Side-chain preferences of a minibinder against a Fis family transcriptional regulator

A tryptophan, set in a helix among glutamates and small or aliphatic residues, was the most distinctive feature of the site considered here. It belonged to a Fis family transcriptional regulator from Bdellovibrionota, and the sequence used may represent only one domain of that protein.

Target sequence: MMHKNNRVDFVGFTPDAEQKWLVEAEITKLLDRAPGQSSLSAVICSEAEGFSAKIQISSFSNNFEAYSTSIDLYGVMNKIDTELGNQFAAWKRERFRPQVS

Starting minibinder, 83 residues: SARRRLREALEEALRKGDIESAKRALKALKKYKEEIEKPSSRLYYIAMQVVPFTVKAAIDGEGSKSARKQLEKLRELVRKYFN

Backbone model:
Amino acid sequence: MMHKNNRVDFVGFTPDAEQKWLVEAEITKLLDRAPGQSSLSAVICSEAEGFSAKIQISSFSNNFEAYSTSIDLYGVMNKIDTELGNQFAAWKRERFRPQVS
Amino acid sequence: SARRRLREALEEALRKGDIESAKRALKALKKYKEEIEKPSSRLYYIAMQVVPFTVKAAIDGEGSKSARKQLEKLRELVRKYFN
């Protein structure tokens, strides 16, 4: 159970309950798809033209990263989900290695 | 409307919890995206979450409490935003 190494930072705004749910739901989904024992760092920023976010996922075998901007936070998360999903698929296609020794 | 058809498909998937209704919801979502020039990012994201959680609940059956909890939240959000 436990992705205790998640760090999420909101910069330039205080998220409301729905924005918190949105980010938590996306992080949960991403970590379920990532290699086992991955950690995640997310920085979500308010911008003049909406929001930006950077999500980094680190594992023993690989690291994944996506950055996006959009006029709303849902758009930011939609784009990050697509990009990290592509990176997960590419990683699985090229090789698969045991996560432990 | 495309939004209305999408709402109906999402509600069916949330109610039935089976893989076939999830497939129909995915098809409705693709049609919504094709028919709407600037689809709402909120509506799109909520809809995109219904499909994978419905599939997970269908595969795991009654033992998938986390997927069912997320589906309950998604039912609330569909009701709130797809009117």
């Amino acid at each position: 159970m436990m992705h205790k190494n998640n760090r999420v930072d909101f910069v330039g705004f205080t998220p409301d309950a729905e924005q918190k749910w949105l980010v938590e739901a996306e992080i949960t989904k991403l970590l379920d798809r990532a290699p086992g024992q991955s950690s995640l760092s997310a920085v979500i920023c308010s911008e003049a033209e909406g929001f930006s976010a950077k999500i980094q996922i680190s594992s023993f075998s690989n690291n994944f990263e996506a950055y996006s901007t959009s006029i709303d936070l849902y758009g930011v998360m939609n784009k990050i989900d697509t990009e990290l999903g592509n990176q997960f698929a590419a990683w699985k296609r090229e090789r698969f290695r045991p996560q432990v020794s | 409307s495309a939004r209305r058809r999408l709402r109906e498909a999402l509600e069916e998937a949330l109610r039935k919890g089976d893989i076939e209704s999830a497939k129909r919801a995915l098809k409705a979502l693709k049609k919504y995206k094709e028919e709407i020039e600037k689809p709402s990012s909120r509506l799109y994201y909520i809809a995109m979450q219904v499909v994978p959680f419905t599939v997970k609940a269908a595969i795991d059956g009654e033992g998938s409490k986390s997927a069912r909890k997320q589906l309950e939240k998604l039912r609330e959000l569909v009701r709130k935003y797809f009117n």

All structures and effects reported below came from a structure prediction model, and real binding may differ. Each variant was made from, and compared with, the best design up to that point, called the template. Edits always refer to the binder.

The first variant, Y45F/F53Y, removed a hydroxyl from one aromatic ring of binder helix 3 and added one to another. The original residues had no assignable contacts, because the starting design could not be placed reliably on the target. The variant was a far better predicted binder and became the template. F45 nestled among target W21, L22, E26, Y74, M77 and N78, while Y53 only grazed target A25 and T28. This largely hydrophobic pocket plausibly preferred a ring with no hydroxyl to bury, although neither edit was tested alone.

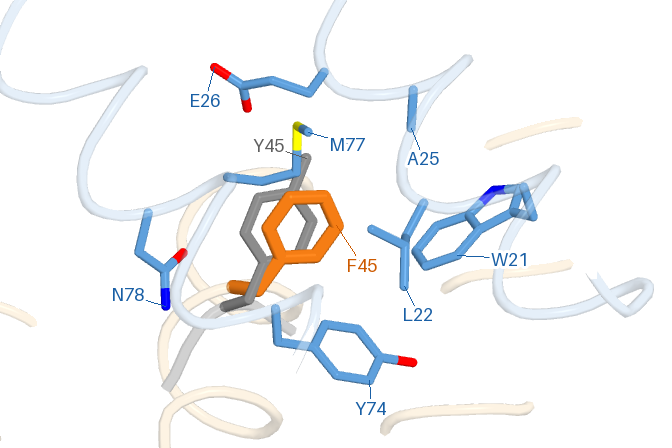
Y45F beside target W21, L22, A25, E26, Y74, M77 and N78, with the old side chain in gray, the new one in orange and target residues in blue. Only one of the repeated predictions is pictured each time, with dashes for its possible hydrogen bonds; a bond that most other predictions lack is treated as absent in the text.

K73Q, in helix 4, replaced a lysine that lay against target W21. Computed binding went down sharply, and the binder no longer had a well-defined position. Lysine can rest its long methylene chain on an indole ring and bring a positive charge near the aromatic face, and the shorter, neutral glutamine was probably a poor substitute.

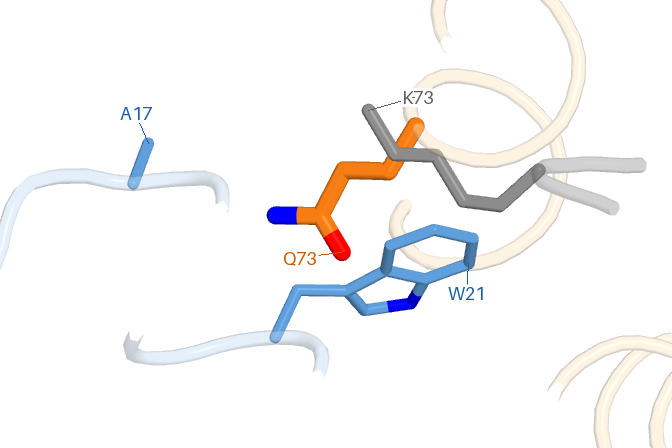
K73Q with target A17 and W21.

Q49N shortened a helix 3 glutamine that touched target A25 and hydrogen-bonded to target E26. The result was a much poorer predicted binder, for which no dependable complex emerged. Since the amide was retained, the missing methylene suggested that this position needed a certain reach or nonpolar surface.

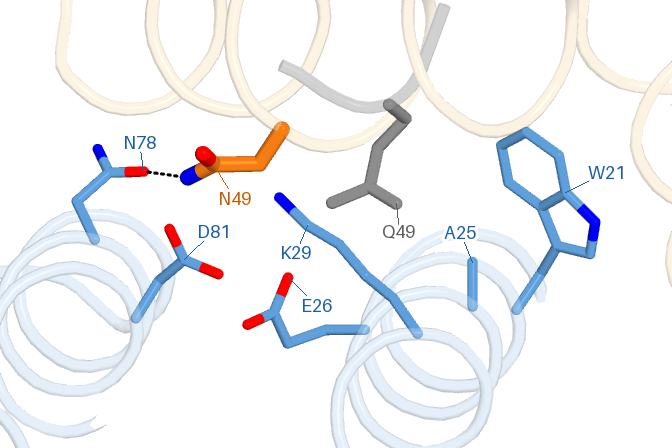
Q49N with target W21, A25, E26, K29, N78 and D81.

In M48F, an aromatic ring replaced a helix 3 methionine that brushed target K29 and D81. This edit was predicted to diminish binding. The phenylalanine made no persistent contact with the target, perhaps because a rigid ring adapted less readily than methionine to this charged edge of the site.

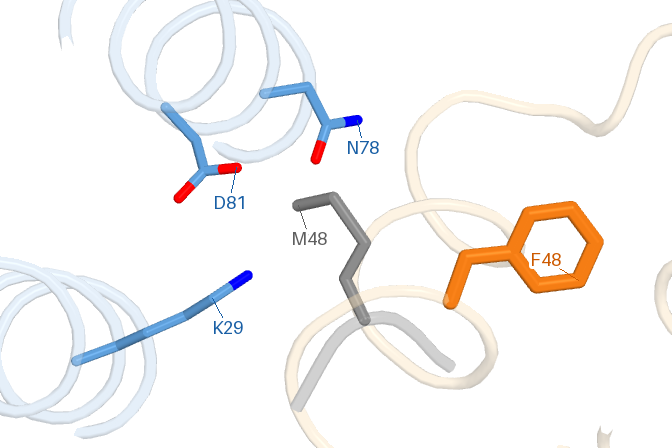
M48F with target K29, N78 and D81.

P52H exchanged a proline within helix 3, which rested on target K29, for histidine. Computed binding went up substantially, and the edit was carried forward. H52 kept the contact with K29, extended to target D32 and R33, and hydrogen-bonded to D32, against which binder K56 now also settled. A hydrogen-bond donor appeared well suited to this aspartate, and removing a proline may also have made the helix more regular.

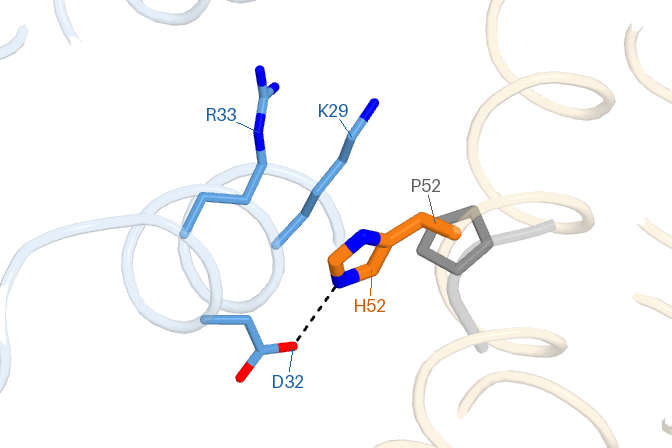
P52H with target K29, D32 and R33.

On the template now carrying Y45F/P52H/F53Y, R42Y altered a helix 3 arginine that formed a salt bridge with target E18 and leaned on target Y74. The variant was a far poorer predicted binder. Tyrosine still met Y74, but the salt bridge disappeared, as did the hydrogen bond from binder Y81 to E18. Aromatic packing apparently could not make up for the polar interactions lost at that glutamate.

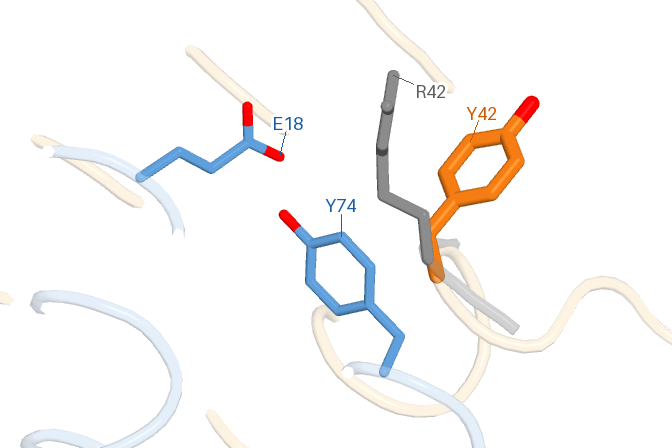
R42Y with target E18 and Y74.

I46V/L74I combined two conservative edits: I46 in helix 3 had no lasting target contact, and L74 in helix 4 adjoined target W21. Together they were predicted to diminish binding. I74 still touched W21 and V46 stayed off the target, but binder Q49 lost contact with target A25. A small shift in the packing of the binder's helices was possible, though it could not be assigned to either edit.

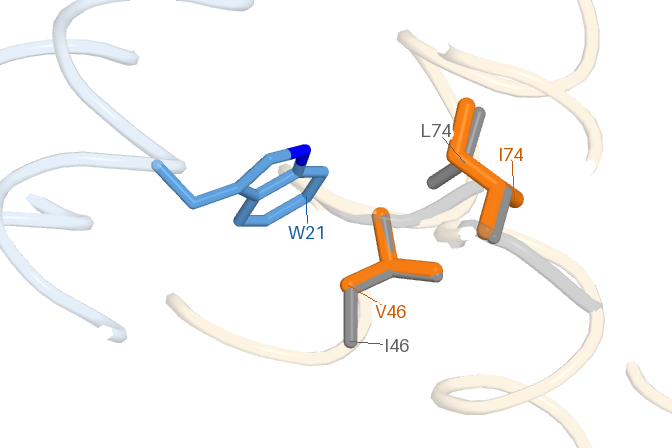
I46V/L74I with target W21.

L77I moved the branch point of another helix 4 leucine that bordered target W21. Computed binding was essentially unchanged, and the template was retained. Isoleucine preserved the tryptophan contact, which suggested that either aliphatic shape would serve. The hydrogen bond between binder Y81 and target E18 was lost at no evident net cost.

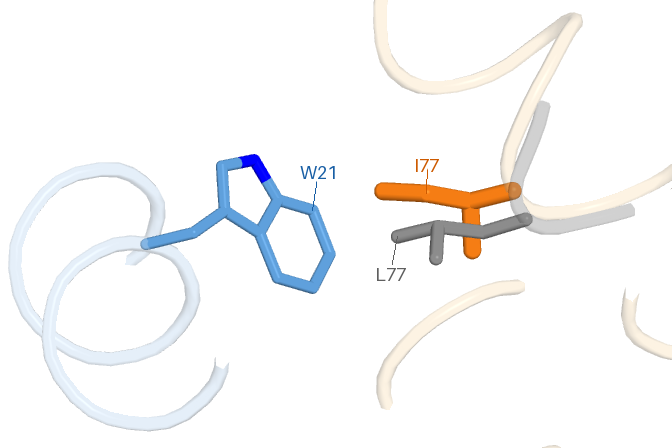
L77I with target W21.

Q49Y put a large aromatic residue in place of the glutamine that engaged target A25 and E26. Computed binding went down steeply. The tyrosine nevertheless lay against target A25, E26 and K29, with hydrogen bonds to the backbone of A25 and E26 and to the E26 side chain. These contacts did not explain the result, although the ring may have been too bulky for the surrounding interface to seat well.

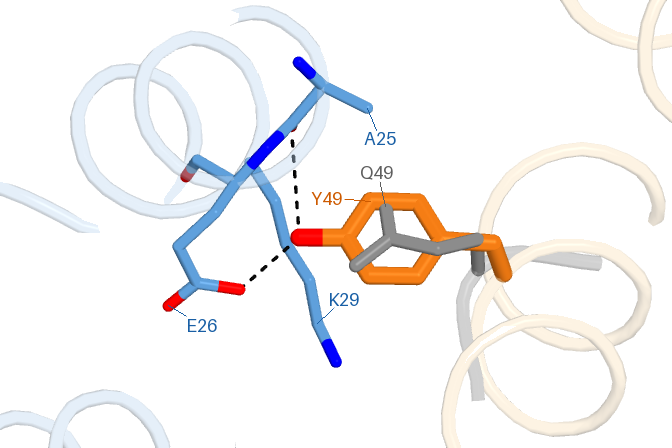
Q49Y with target A25, E26 and K29.

Q49R/K56Y changed the same glutamine along with a helix 3 lysine that was salt-bridged to target D32. The pair was predicted to diminish binding greatly, and the binder's placement became uncertain. Arginine might have been too long for position 49 despite the nearby target E26, and tyrosine could not form the salt bridge, but the two effects were not separable.

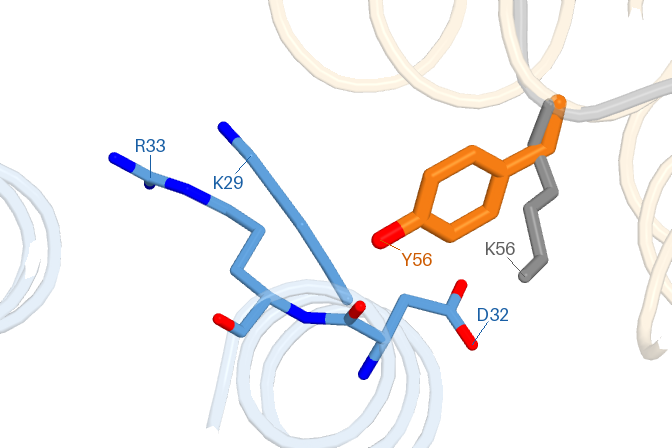
K56Y, with the variant superimposed on the template's pose, beside target K29, D32 and R33.

R42E reversed the charge of the arginine that paired with target E18 and contacted target Y74. This gave a much poorer predicted binder. E42 retained only the Y74 contact, and an acid in place of E18's former partner probably turned attraction into repulsion.

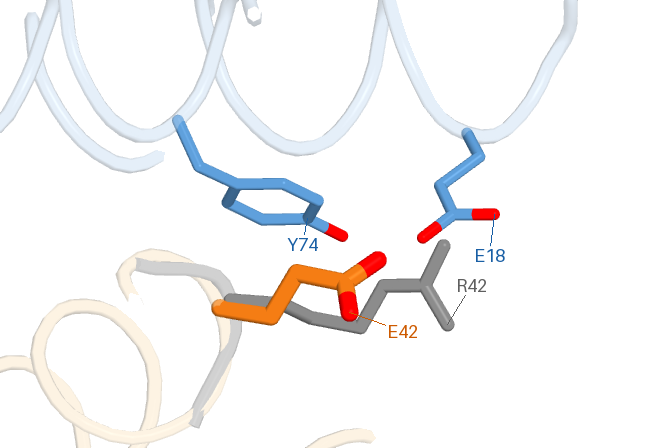
R42E with target E18 and Y74.

I46A truncated the helix 3 isoleucine that made no consistent contact with the target. Computed binding went down markedly, and no reliable arrangement of the two chains remained. Direct contacts offered no explanation. The isoleucine may instead have supported the binder's own core, holding helices 3 and 4 in position.

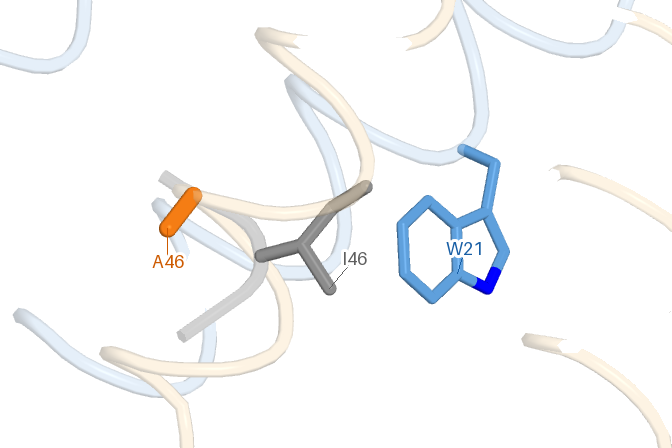
I46A with target W21.

F45Q/I46L paired an isomeric exchange of that isoleucine with a polar replacement for the phenylalanine lodged among target W21, L22, E26, Y74, M77 and N78. The variant was a far poorer predicted binder and could not be positioned with confidence. Loss of the ring from its pocket was a likely cause, but a contribution from I46L could not be excluded.

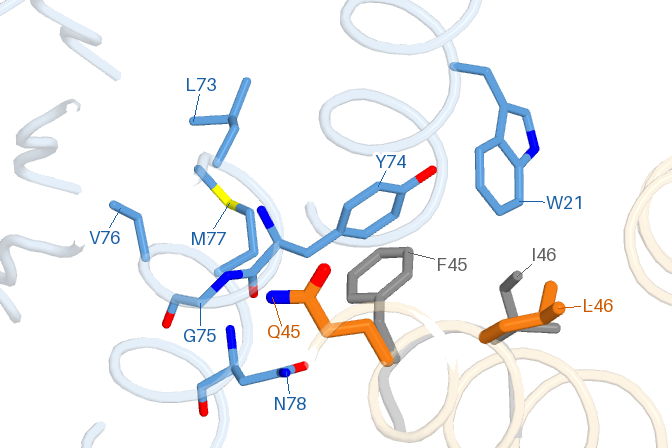
F45Q/I46L, superimposed on the template's pose, with target W21, L73, Y74, G75, V76, M77 and N78.

R42A removed most of the side chain that spanned target E18 and Y74. Computed binding went down, though less than with tyrosine or glutamate. Alanine still touched Y74, and binder K80 took up a salt bridge with E18. That compensation may have softened the loss of an ion pair that none of these replacements for arginine could supply.

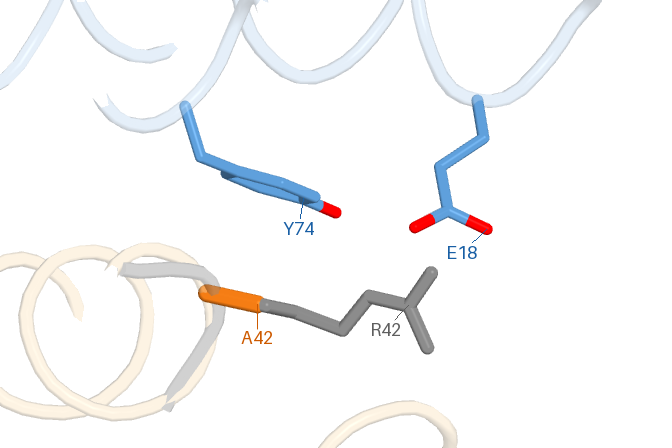
R42A with target E18 and Y74.

F45H/M48D introduced polar residues at the pocket phenylalanine and at the methionine that lightly touched target K29. The combination was predicted to diminish binding severely. H45 contacted target E26 and Y74 and hydrogen-bonded to N78, but no longer reached L22 or M77. D48 formed a salt bridge with target K29 while sitting close to the like charge of target D81. Poorer hydrophobic burial, repulsion or both presumably outweighed the new polar bonds.

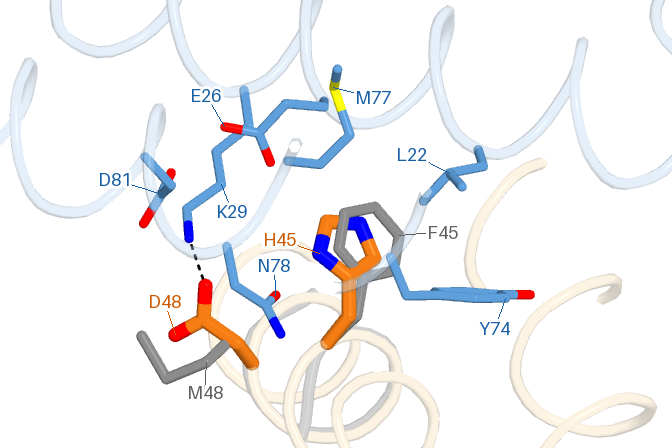
F45H/M48D with target L22, E26, K29, Y74, M77, N78 and D81.

K56E reversed the charge of the lysine paired with target D32. Predicted binding stayed about level, and the edit was not adopted. E56 lay near the similarly charged D32, and binder Y81 lost its hydrogen bond to target E18. The contacts alone would have implied a penalty, so this salt bridge probably contributed little, as is common for ion pairs exposed to water.

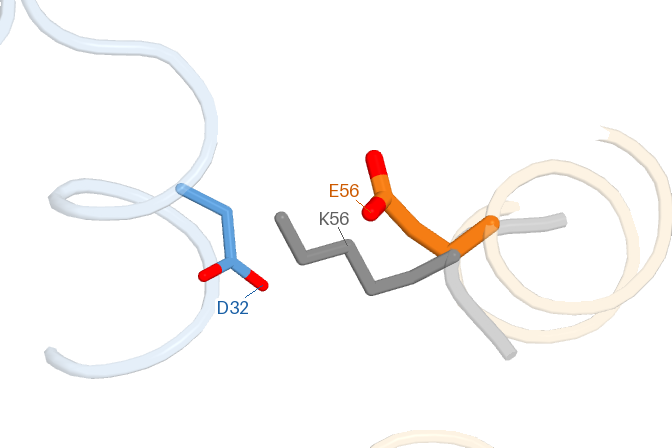
K56E with target D32.

F45E/S66R replaced the pocket phenylalanine with an acid, and a helix 4 serine that skimmed target T28 with arginine. A much poorer predicted binder resulted, with no trustworthy binding geometry. Burying a carboxylate near target L22 and M77 would be costly, in keeping with the other polar edits at position 45, although the role of S66R remained unresolved.

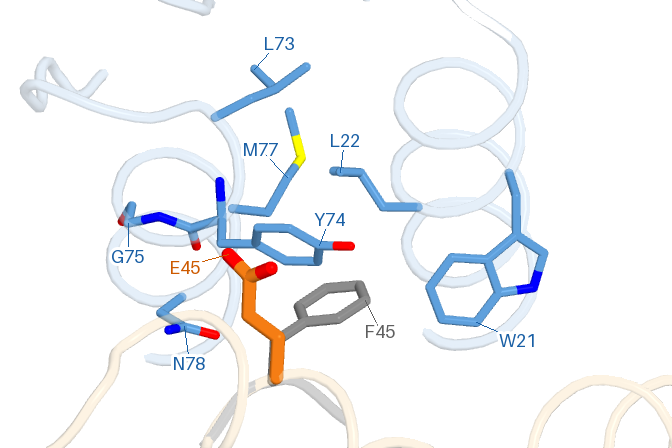
F45E, with the variant superimposed on the template's pose, beside target W21, L22, L73, Y74, G75, M77 and N78.

Q49L substituted a nonpolar residue of similar size for the glutamine that touched target A25 and hydrogen-bonded to E26. The edit was predicted to boost binding and entered the template. Leucine packed against both residues without the hydrogen bond. Elsewhere, binder L77 gained contacts with target E18 and L22, binder K80 formed a salt bridge with E18, and binder F45 lost contact with target W21. Considered alongside asparagine and tyrosine, leucine suggested that a snug, medium-sized fit mattered more here than hydrogen bonding.

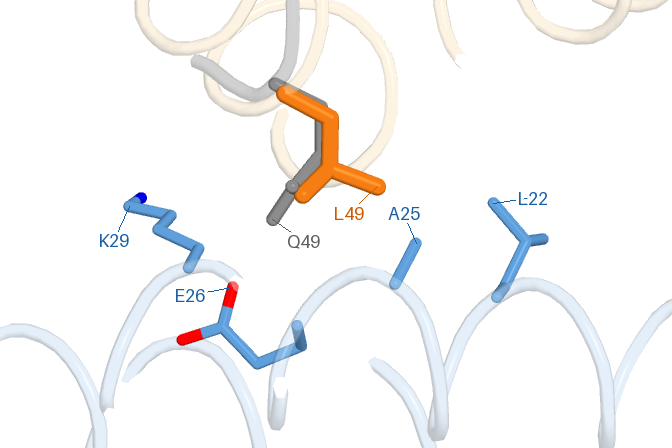
Q49L with target L22, A25, E26 and K29.

The best design overall therefore carried Y45F/Q49L/P52H/F53Y. It was a far better predicted binder than the starting design, and its interface was modelled with confidence.

Final sequence: SARRRLREALEEALRKGDIESAKRALKALKKYKEEIEKPSSRLYFIAMLVVHYTVKAAIDGEGSKSARKQLEKLRELVRKYFN

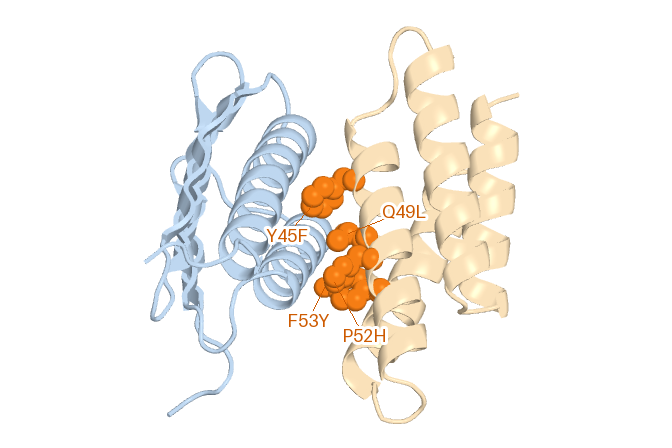
The whole final complex, with the target in pale blue, the binder in pale orange and the side chains that differ from the start as orange spheres.

Taken together, the predictions favored a binder that presented two helices with a hydrophobic center and polar edges. On helix 3, they favored phenylalanine at position 45, in the pocket formed by target L22, E26, Y74, M77 and N78, and a medium-sized aliphatic residue at 49 over target A25 and E26. Histidine at 52 supplied a hydrogen bond to target D32. Tyrosine at 53 ultimately bonded to the backbone of target A25 and K29, although its separate value was untested. Arginine was preferred at 42, even though in the final complex it touched only target Y74, while binder K80 and Y81 engaged target E18. On helix 4, Q70, K73, L74 and L77 surrounded target W21, with lysine strongly preferred to glutamine at 73.

The predictions disfavored variants with a polar or charged residue at binder position 45, asparagine or a bulky residue at 49, phenylalanine at 48, or no positive charge at 42. They also favored keeping isoleucine at 46, despite its lack of steady target contact. Position 56 tolerated charge reversal and position 77 an aliphatic exchange. Additional hydrogen bonds and salt bridges were not in themselves a reliable guide, and computed binding appeared to depend more on side chains that matched the size and polarity of their part of the site.